Substitutions in a minibinder against Cbei_1295

The target is the UPF0735 ACT domain-containing protein Cbei_1295 from Clostridium beijerinckii.

Target sequence: MMSGDYLVIDKRVLPDVYEKVLFAKKLLKDGKVKEITEAVKIAGISRSVYYKYRDFVFDFAETSEGRKVTYNIIFKNEKGLLSNISNYITEKGGDILTINQGIPLNGYANLSITIDLSTVDGDIKTLTEGLLNIRNVEKVEFIGME

Starting binder sequence: GKIRIRNFNFYEDPDDSAKSLAKEGIELAKKKGMKIEVEAEESEDNLSLTLTLTFKKDDDVRIYTFTLSDKEEGKKVLEFIKSQ

Predicted complex (target, then binder):
């Protein structure tokens, strides 16, 4: 069972439809077209396909160019795991700006953490994958990027 | 000048995280020749402790705030900071 609501997947192994949905979204956002019918025609998809995926598919690369990232991390509450998470982030050169450690429920703890990546020579995808690989981390949820 | 603010809130055992973050900030401040001030404030119900580390040099100001919901853990962090 996968933890979290989102996956990070290289678009080269995904069906083309997701990138076409993103292209249509960008046409509308940038004001190059005014109507969805025009956007989907240019992108080569149907309106039904556009609505099916519109609210579920995002351009991760554009957000990864931000300097700050916020994660919500759910992990099995075990002594030392909070330190393992924070040490991993700082080992990768991440500058931890905010920590909100929640009260554990049923043996699982919730951690909200905001990281400044401006001084790190790496990408958000690698950081996210590394966090998911820490033992007893159950879910890493991307909340936002600035 | 730059003002940088960091907020670290711990509602259970912070293990070594609070100490490590404080140590990292203090070491950087020493390398930059910044003045270091520490303030501690208990909550109204006297159950938690808020520690404020202020690093200052000219108009470069950095503020680390640690909120420890367990006052005794907060005192341990404060003693660690003072020993640095």
């Amino acid at each position: 069972m996968m933890s979290g609501d989102y996956l990070v997947i290289d678009k080269r192994v995904l069906p083309d439809v997701y990138e076409k949905v993103l292209f249509a979204k960008k046409l509308l956002k940038d004001g190059k077209v005014k109507e969805i019918t025009e956007a989907v025609k240019i992108a080569g998809i149907s309106r039904s396909v556009y609505y099916k995926y519109r609210d579920f598919v995002f351009d991760f690369a554009e957000t990864s160019e931000g300097r700050k990232v916020t994660y919500n991390i759910i992990f099995k509450n075990e002594k030392g795991l909070l330190s393992n998470i924070s040490n991993y982030i700082t080992e990768k050169g991440g500058d931890i700006l905010t920590i909100n450690q929640g009260i554990p429920l049923n043996g699982y703890a919730n951690l909200s953490i905001t990281i400044d990546l401006s001084t790190v020579d790496g990408d958000i995808k690698t950081l996210t994958e590394g966090l998911l690989n820490i033992r007893n981390v159950e879910k890493v949820e991307f909340i936002g990027m600035e | 000048g730059k003002i940088r603010i960091r907020n670290f809130n711990f509602y259970e055992d912070p293990d070594d995280s609070a100490k490590s973050l404080a140590k990292e900030g203090i070491e950087l401040a020493k390398k930059k020749g910044m003045k270091i001030e520490v303030e501690a404030e208990e909550s109204e119900d006297n159950l938690s402790l808020t520690l404020t580390l202020t690093f200052k040099k000219d108009d470069d100001v950095r503020i680390y705030t640690f909120t420890l919901s367990d006052k005794e853990e907060g005192k341990k962090v404060l003693e660690f900071i003072k020993s640095q």

All structures and effects on binding described here are computed predictions, not measurements.

1. Does S17V, in the binder's first helix, leave binding better or worse? Far worse, by prediction. The serine rests against target L82, and with valine the binder can no longer be placed reliably. Valine would ordinarily suit a leucine neighbour, so that contact does not explain the loss. The starting design remains the baseline.

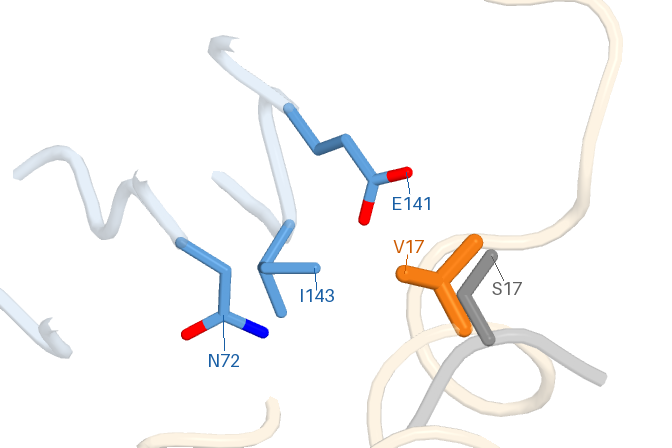
S17V, with the old binder laid onto the new pose: old side chain gray, new one orange, and target N72, E141 and I143 blue. Dashes in these pictures mark polar contacts in a single prediction; the discussion ignores those that don't recur across predictions.

2. Do E12P, P14D and S17V together sacrifice binding strength? Yes, predicted strength falls, and the pose is uncertain. In the baseline, binder loop residue E12 hydrogen-bonds to target N77 and Q101, while P14, in the first helix, has no lasting contact. Proline lacks glutamate's polar side chain, but no single substitution can be blamed.

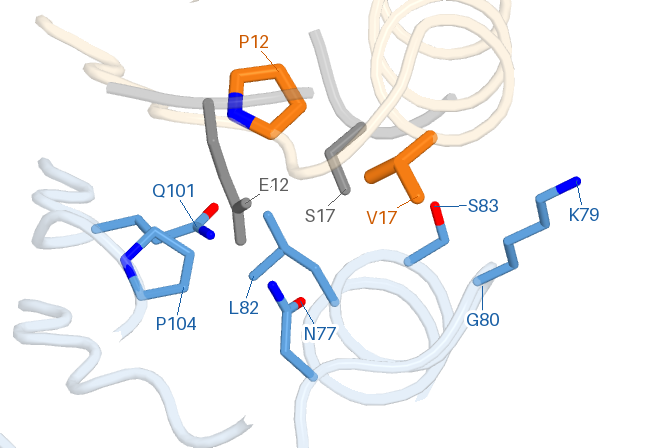
E12P and S17V, with target N77, K79, G80, L82, S83, Q101 and P104.

3. How would you characterise the impact of R62Y on the bound state? Its modelled stability is essentially unaltered. This position in the binder's fourth strand makes no steady target contact with either side chain, which probably explains the tolerance. The substitution is not kept.

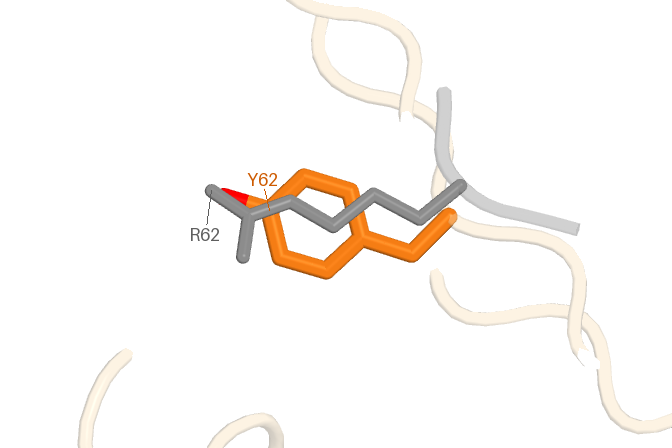
R62Y, with no target residue close enough to be drawn.

4. Is binding better or worse with E12Q? Neither; it is predicted to be about equal. Glutamine keeps the hydrogen bonds to target N77 and Q101 and the contact with P104, suggesting that the negative charge is dispensable here. The baseline retains E12.

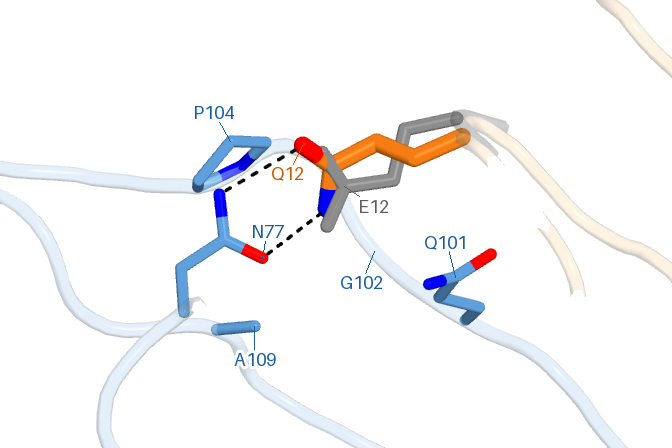
E12Q, with target N77, Q101, G102, P104 and A109.

5. Does Y11L cost binding strength? Yes, the predicted loss is large. Binder Y11, just past the first strand, pairs its backbone with target Q101 and lies against Q101, G102 and I103. The leucine variant has no dependable pose, perhaps because a smaller, branched side chain cannot cover that stretch as a ring does.

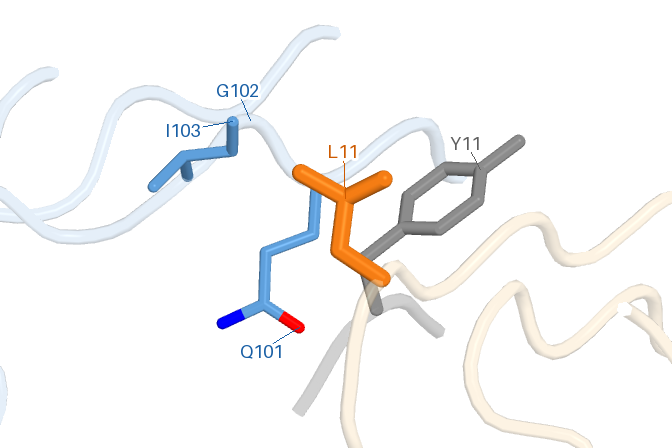
Y11L, with target Q101, G102 and I103.

6. What does F8M do to the bound state? It strongly destabilises the modelled complex and leaves the binder's placement unresolved. F8, in the binder's first strand, nestles against target I96 and I99. Methionine is also hydrophobic, so these isoleucines may prefer the broad, rigid shape of phenylalanine.

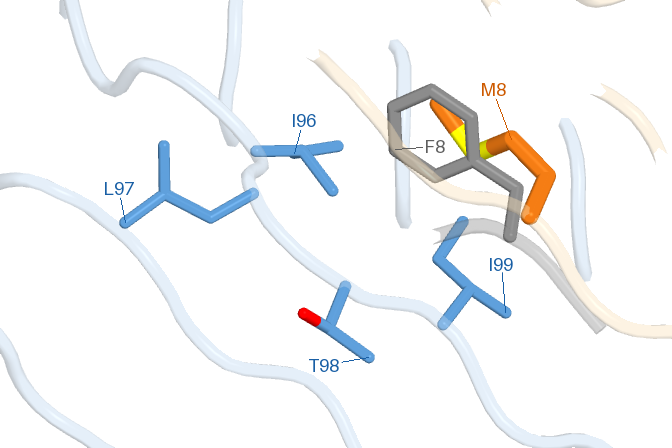
F8M, with target I96, L97, T98 and I99.

7. Does D15E leave the binder binding better or worse than the baseline? Far worse, as computed, with no trustworthy pose. D15, in the binder's first helix, meets target G80 and S83 and hydrogen-bonds to the S83 backbone. Glutamate keeps the charge, so its extra length probably spoils a close fit.

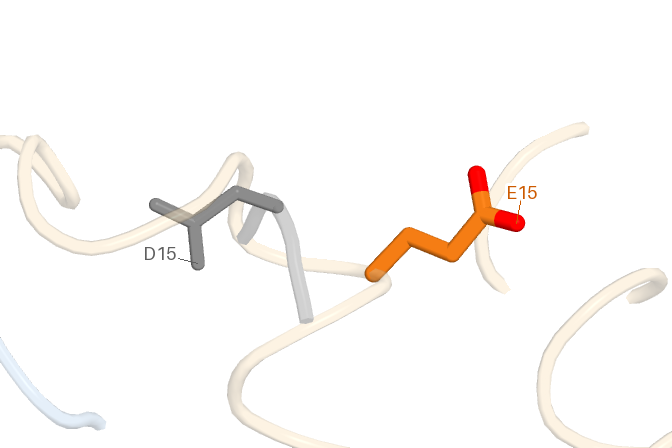
D15E, with the old binder laid onto the new pose and no target residue near enough to draw.

8. Does R6Y sacrifice binding strength? No, predicted strength improves greatly, and this variant becomes the baseline. In the binder's first strand, arginine forms a salt bridge with target D95 and touches L97. Tyrosine hydrogen-bonds to D95 and lies along D95, I96 and L97. Binder R4 gains salt bridges to target D95 and D116, and binder D13 to target K79, although binder E12 loses its hydrogen bonds. Broader strand coverage and the new charge pairs may both contribute.

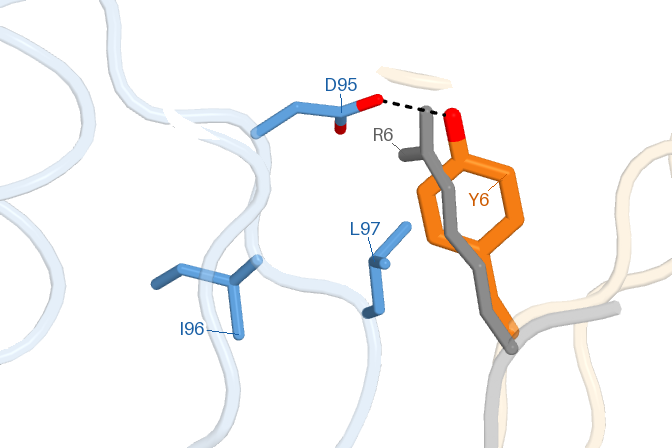
R6Y, with target D95, I96 and L97.

9. How do Y6R, S17V and E44P affect the bound state? The modelled complex is greatly destabilised and has no clear pose. The variant gives up the tyrosine along with binder S17, which in this baseline hydrogen-bonds to target S86 and the S83 backbone. Binder E44 sits in a loop without steady target contact. The separate effects cannot be untangled.

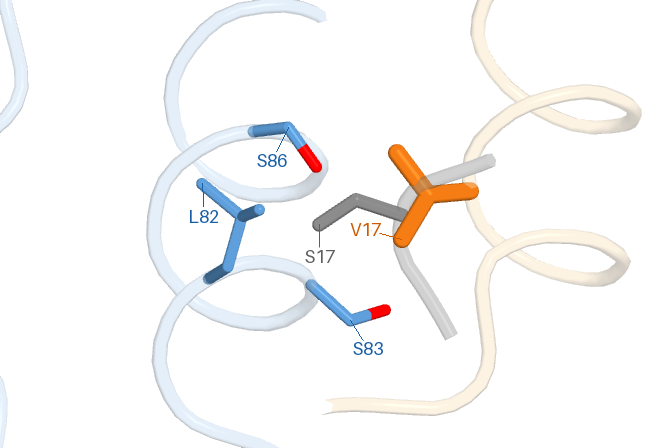
S17V, with target L82, S83 and S86.

10. Is binding better or worse with R4N, F10E and Y11N? Far worse in the prediction, which yields no reliable placement. In the baseline, binder R4 pairs with target D95 and D116, binder F10 sits against target L82 and I99, and binder Y11 covers target Q101 to P104. Losing a positive charge and both rings, while putting an acid at a hydrophobic site, plausibly adds up.

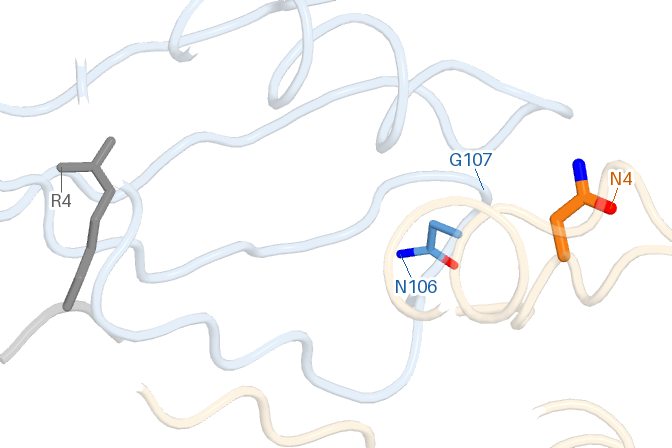
R4N, with the old binder laid onto the new pose and target N106 and G107 drawn.

11. Do Y6R, S17V and K82R cost binding strength? No, predicted strength is roughly preserved, and the baseline stays. Binder R6 recovers its salt bridge with target D95 as binder R4 loses its own, and the valine fits against target L82, S83 and S86. Binder position 82, in the second helix, has no steady contact before or after. The valine's packing may offset the lost tyrosine, but the contacts do not explain why this variant fares so differently from variants 1 and 9.

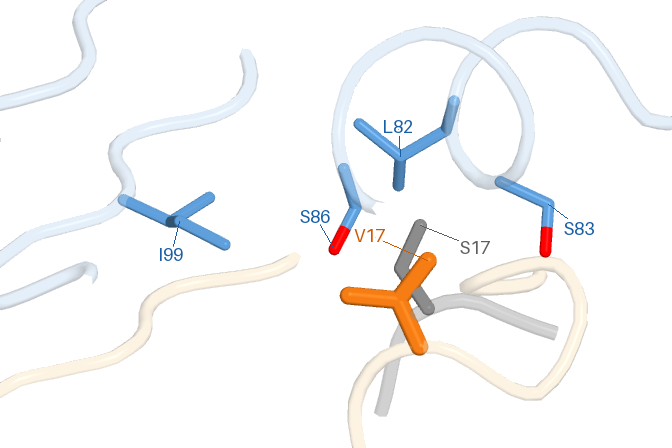
S17V, with target L82, S83, S86 and I99.

12. What is the impact of Y6R, D15V and D16N on the bound state? It is heavily destabilised in the model, and the pose is doubtful. In this baseline, binder D15 hydrogen-bonds to the target backbone from G80 to S83, while binder D16 only grazes target S83. Aspartate suits the exposed backbone amides at the start of a helix, and valine's side chain cannot bond to them. That is a likely cause, though it is not isolated.

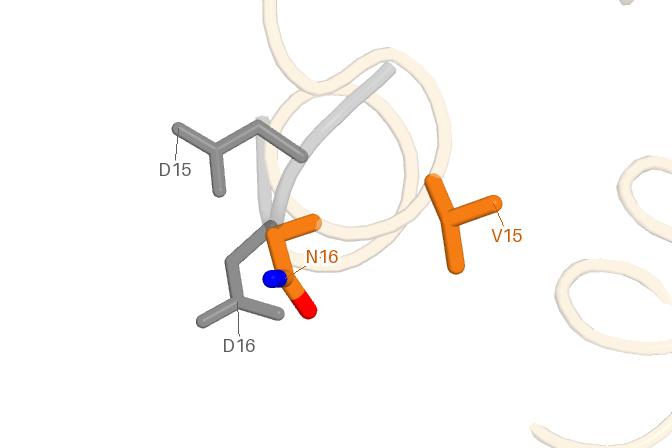
D15V and D16N, with the old binder laid onto the new pose and no target residue near enough to draw.

13. Do Y6R, P14G and L28M leave binding better or worse? Slightly better, by prediction, and all three enter the baseline. Binder R6 forms a salt bridge with target D95 and a hydrogen bond to the I96 backbone. In the binder's first helix, position 14 only brushes the target with either residue, and position 28 makes no steady contact. Binder F8 gains contact with target L97 and T98, and binder E12 bonds to target N77 again, while binder R4 loses its salt bridges. Glycine might let the helix settle differently, but the credit belongs to the set.

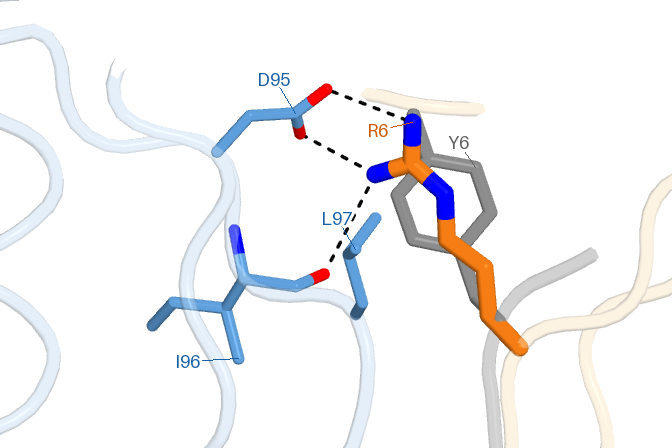
Y6R, with target D95, I96 and L97.

14. Does S17V sacrifice binding strength on this baseline? No, predicted strength improves, and the substitution is kept. The serine's hydrogen bond to target S86 gives way to valine's contact with L82, S83 and S86 along the target helix. Since the same substitution fares far worse in the starting design, this packing seems to pay off only in certain surroundings, here perhaps supplied by binder G14 or M28.

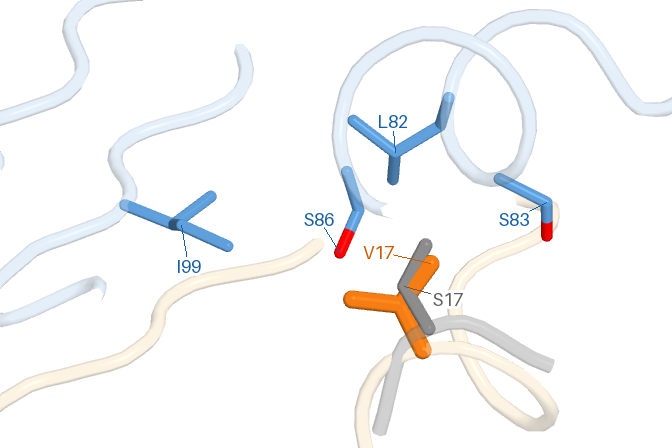
S17V, with target L82, S83, S86 and I99.

15. How would you characterise the impact of R6V, N9Y and F10A, all in the binder's first strand? The modelled bound state is greatly destabilised. V6 still touches target L97 but loses the bonds to D95 and I96. Y9 keeps the backbone pairing with target I99 and Q101 but loses the hydrogen bond to N100. A10 only skims target L82 and Q101, where phenylalanine pressed against L82 and I99. Binder F8 also loses contact with target I96 to T98. Backbone pairing and restored salt bridges from binder R4 apparently cannot make up for these combined losses.

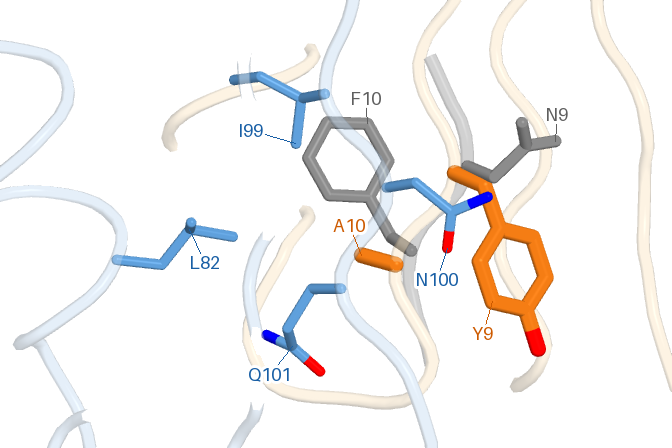
N9Y and F10A, with target L82, I99, N100 and Q101.

The best design is variant 14, which differs from the start by P14G, S17V and L28M. It is predicted to bind far better than the start, with a confidently modelled interface.

Final binder sequence: GKIRIRNFNFYEDGDDVAKSLAKEGIEMAKKKGMKIEVEAEESEDNLSLTLTLTFKKDDDVRIYTFTLSDKEEGKKVLEFIKSQ

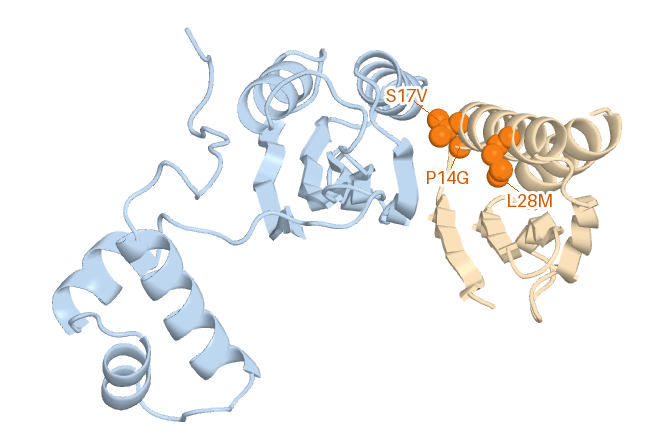
The whole final complex, with the target pale blue, the binder pale orange and side chains that differ from the start as orange spheres.

What does this target want from a binder? The predictions favor a strand whose backbone, at binder N7 and N9, pairs with target L97, I99 and Q101. They favor aromatic side chains alongside it: binder F8 against target I96 to I99, F10 against target L82 and I99, and Y11 against target Q101, I103 and P104. Binder position 6 does well with a side chain that bonds to target D95 while touching L97. Tyrosine is much preferred in the starting design, while arginine serves in the final one. Glutamate or glutamine at binder position 12 can reach target N77, and valine at 17 helps against the target helix once G14 and M28 are present.

The predictions argue against replacing the aromatic residues, and against lengthening binder D15 where it meets the target backbone, although it is not among the final contacts. They also warn against assuming that a substitution behaves the same way on every baseline.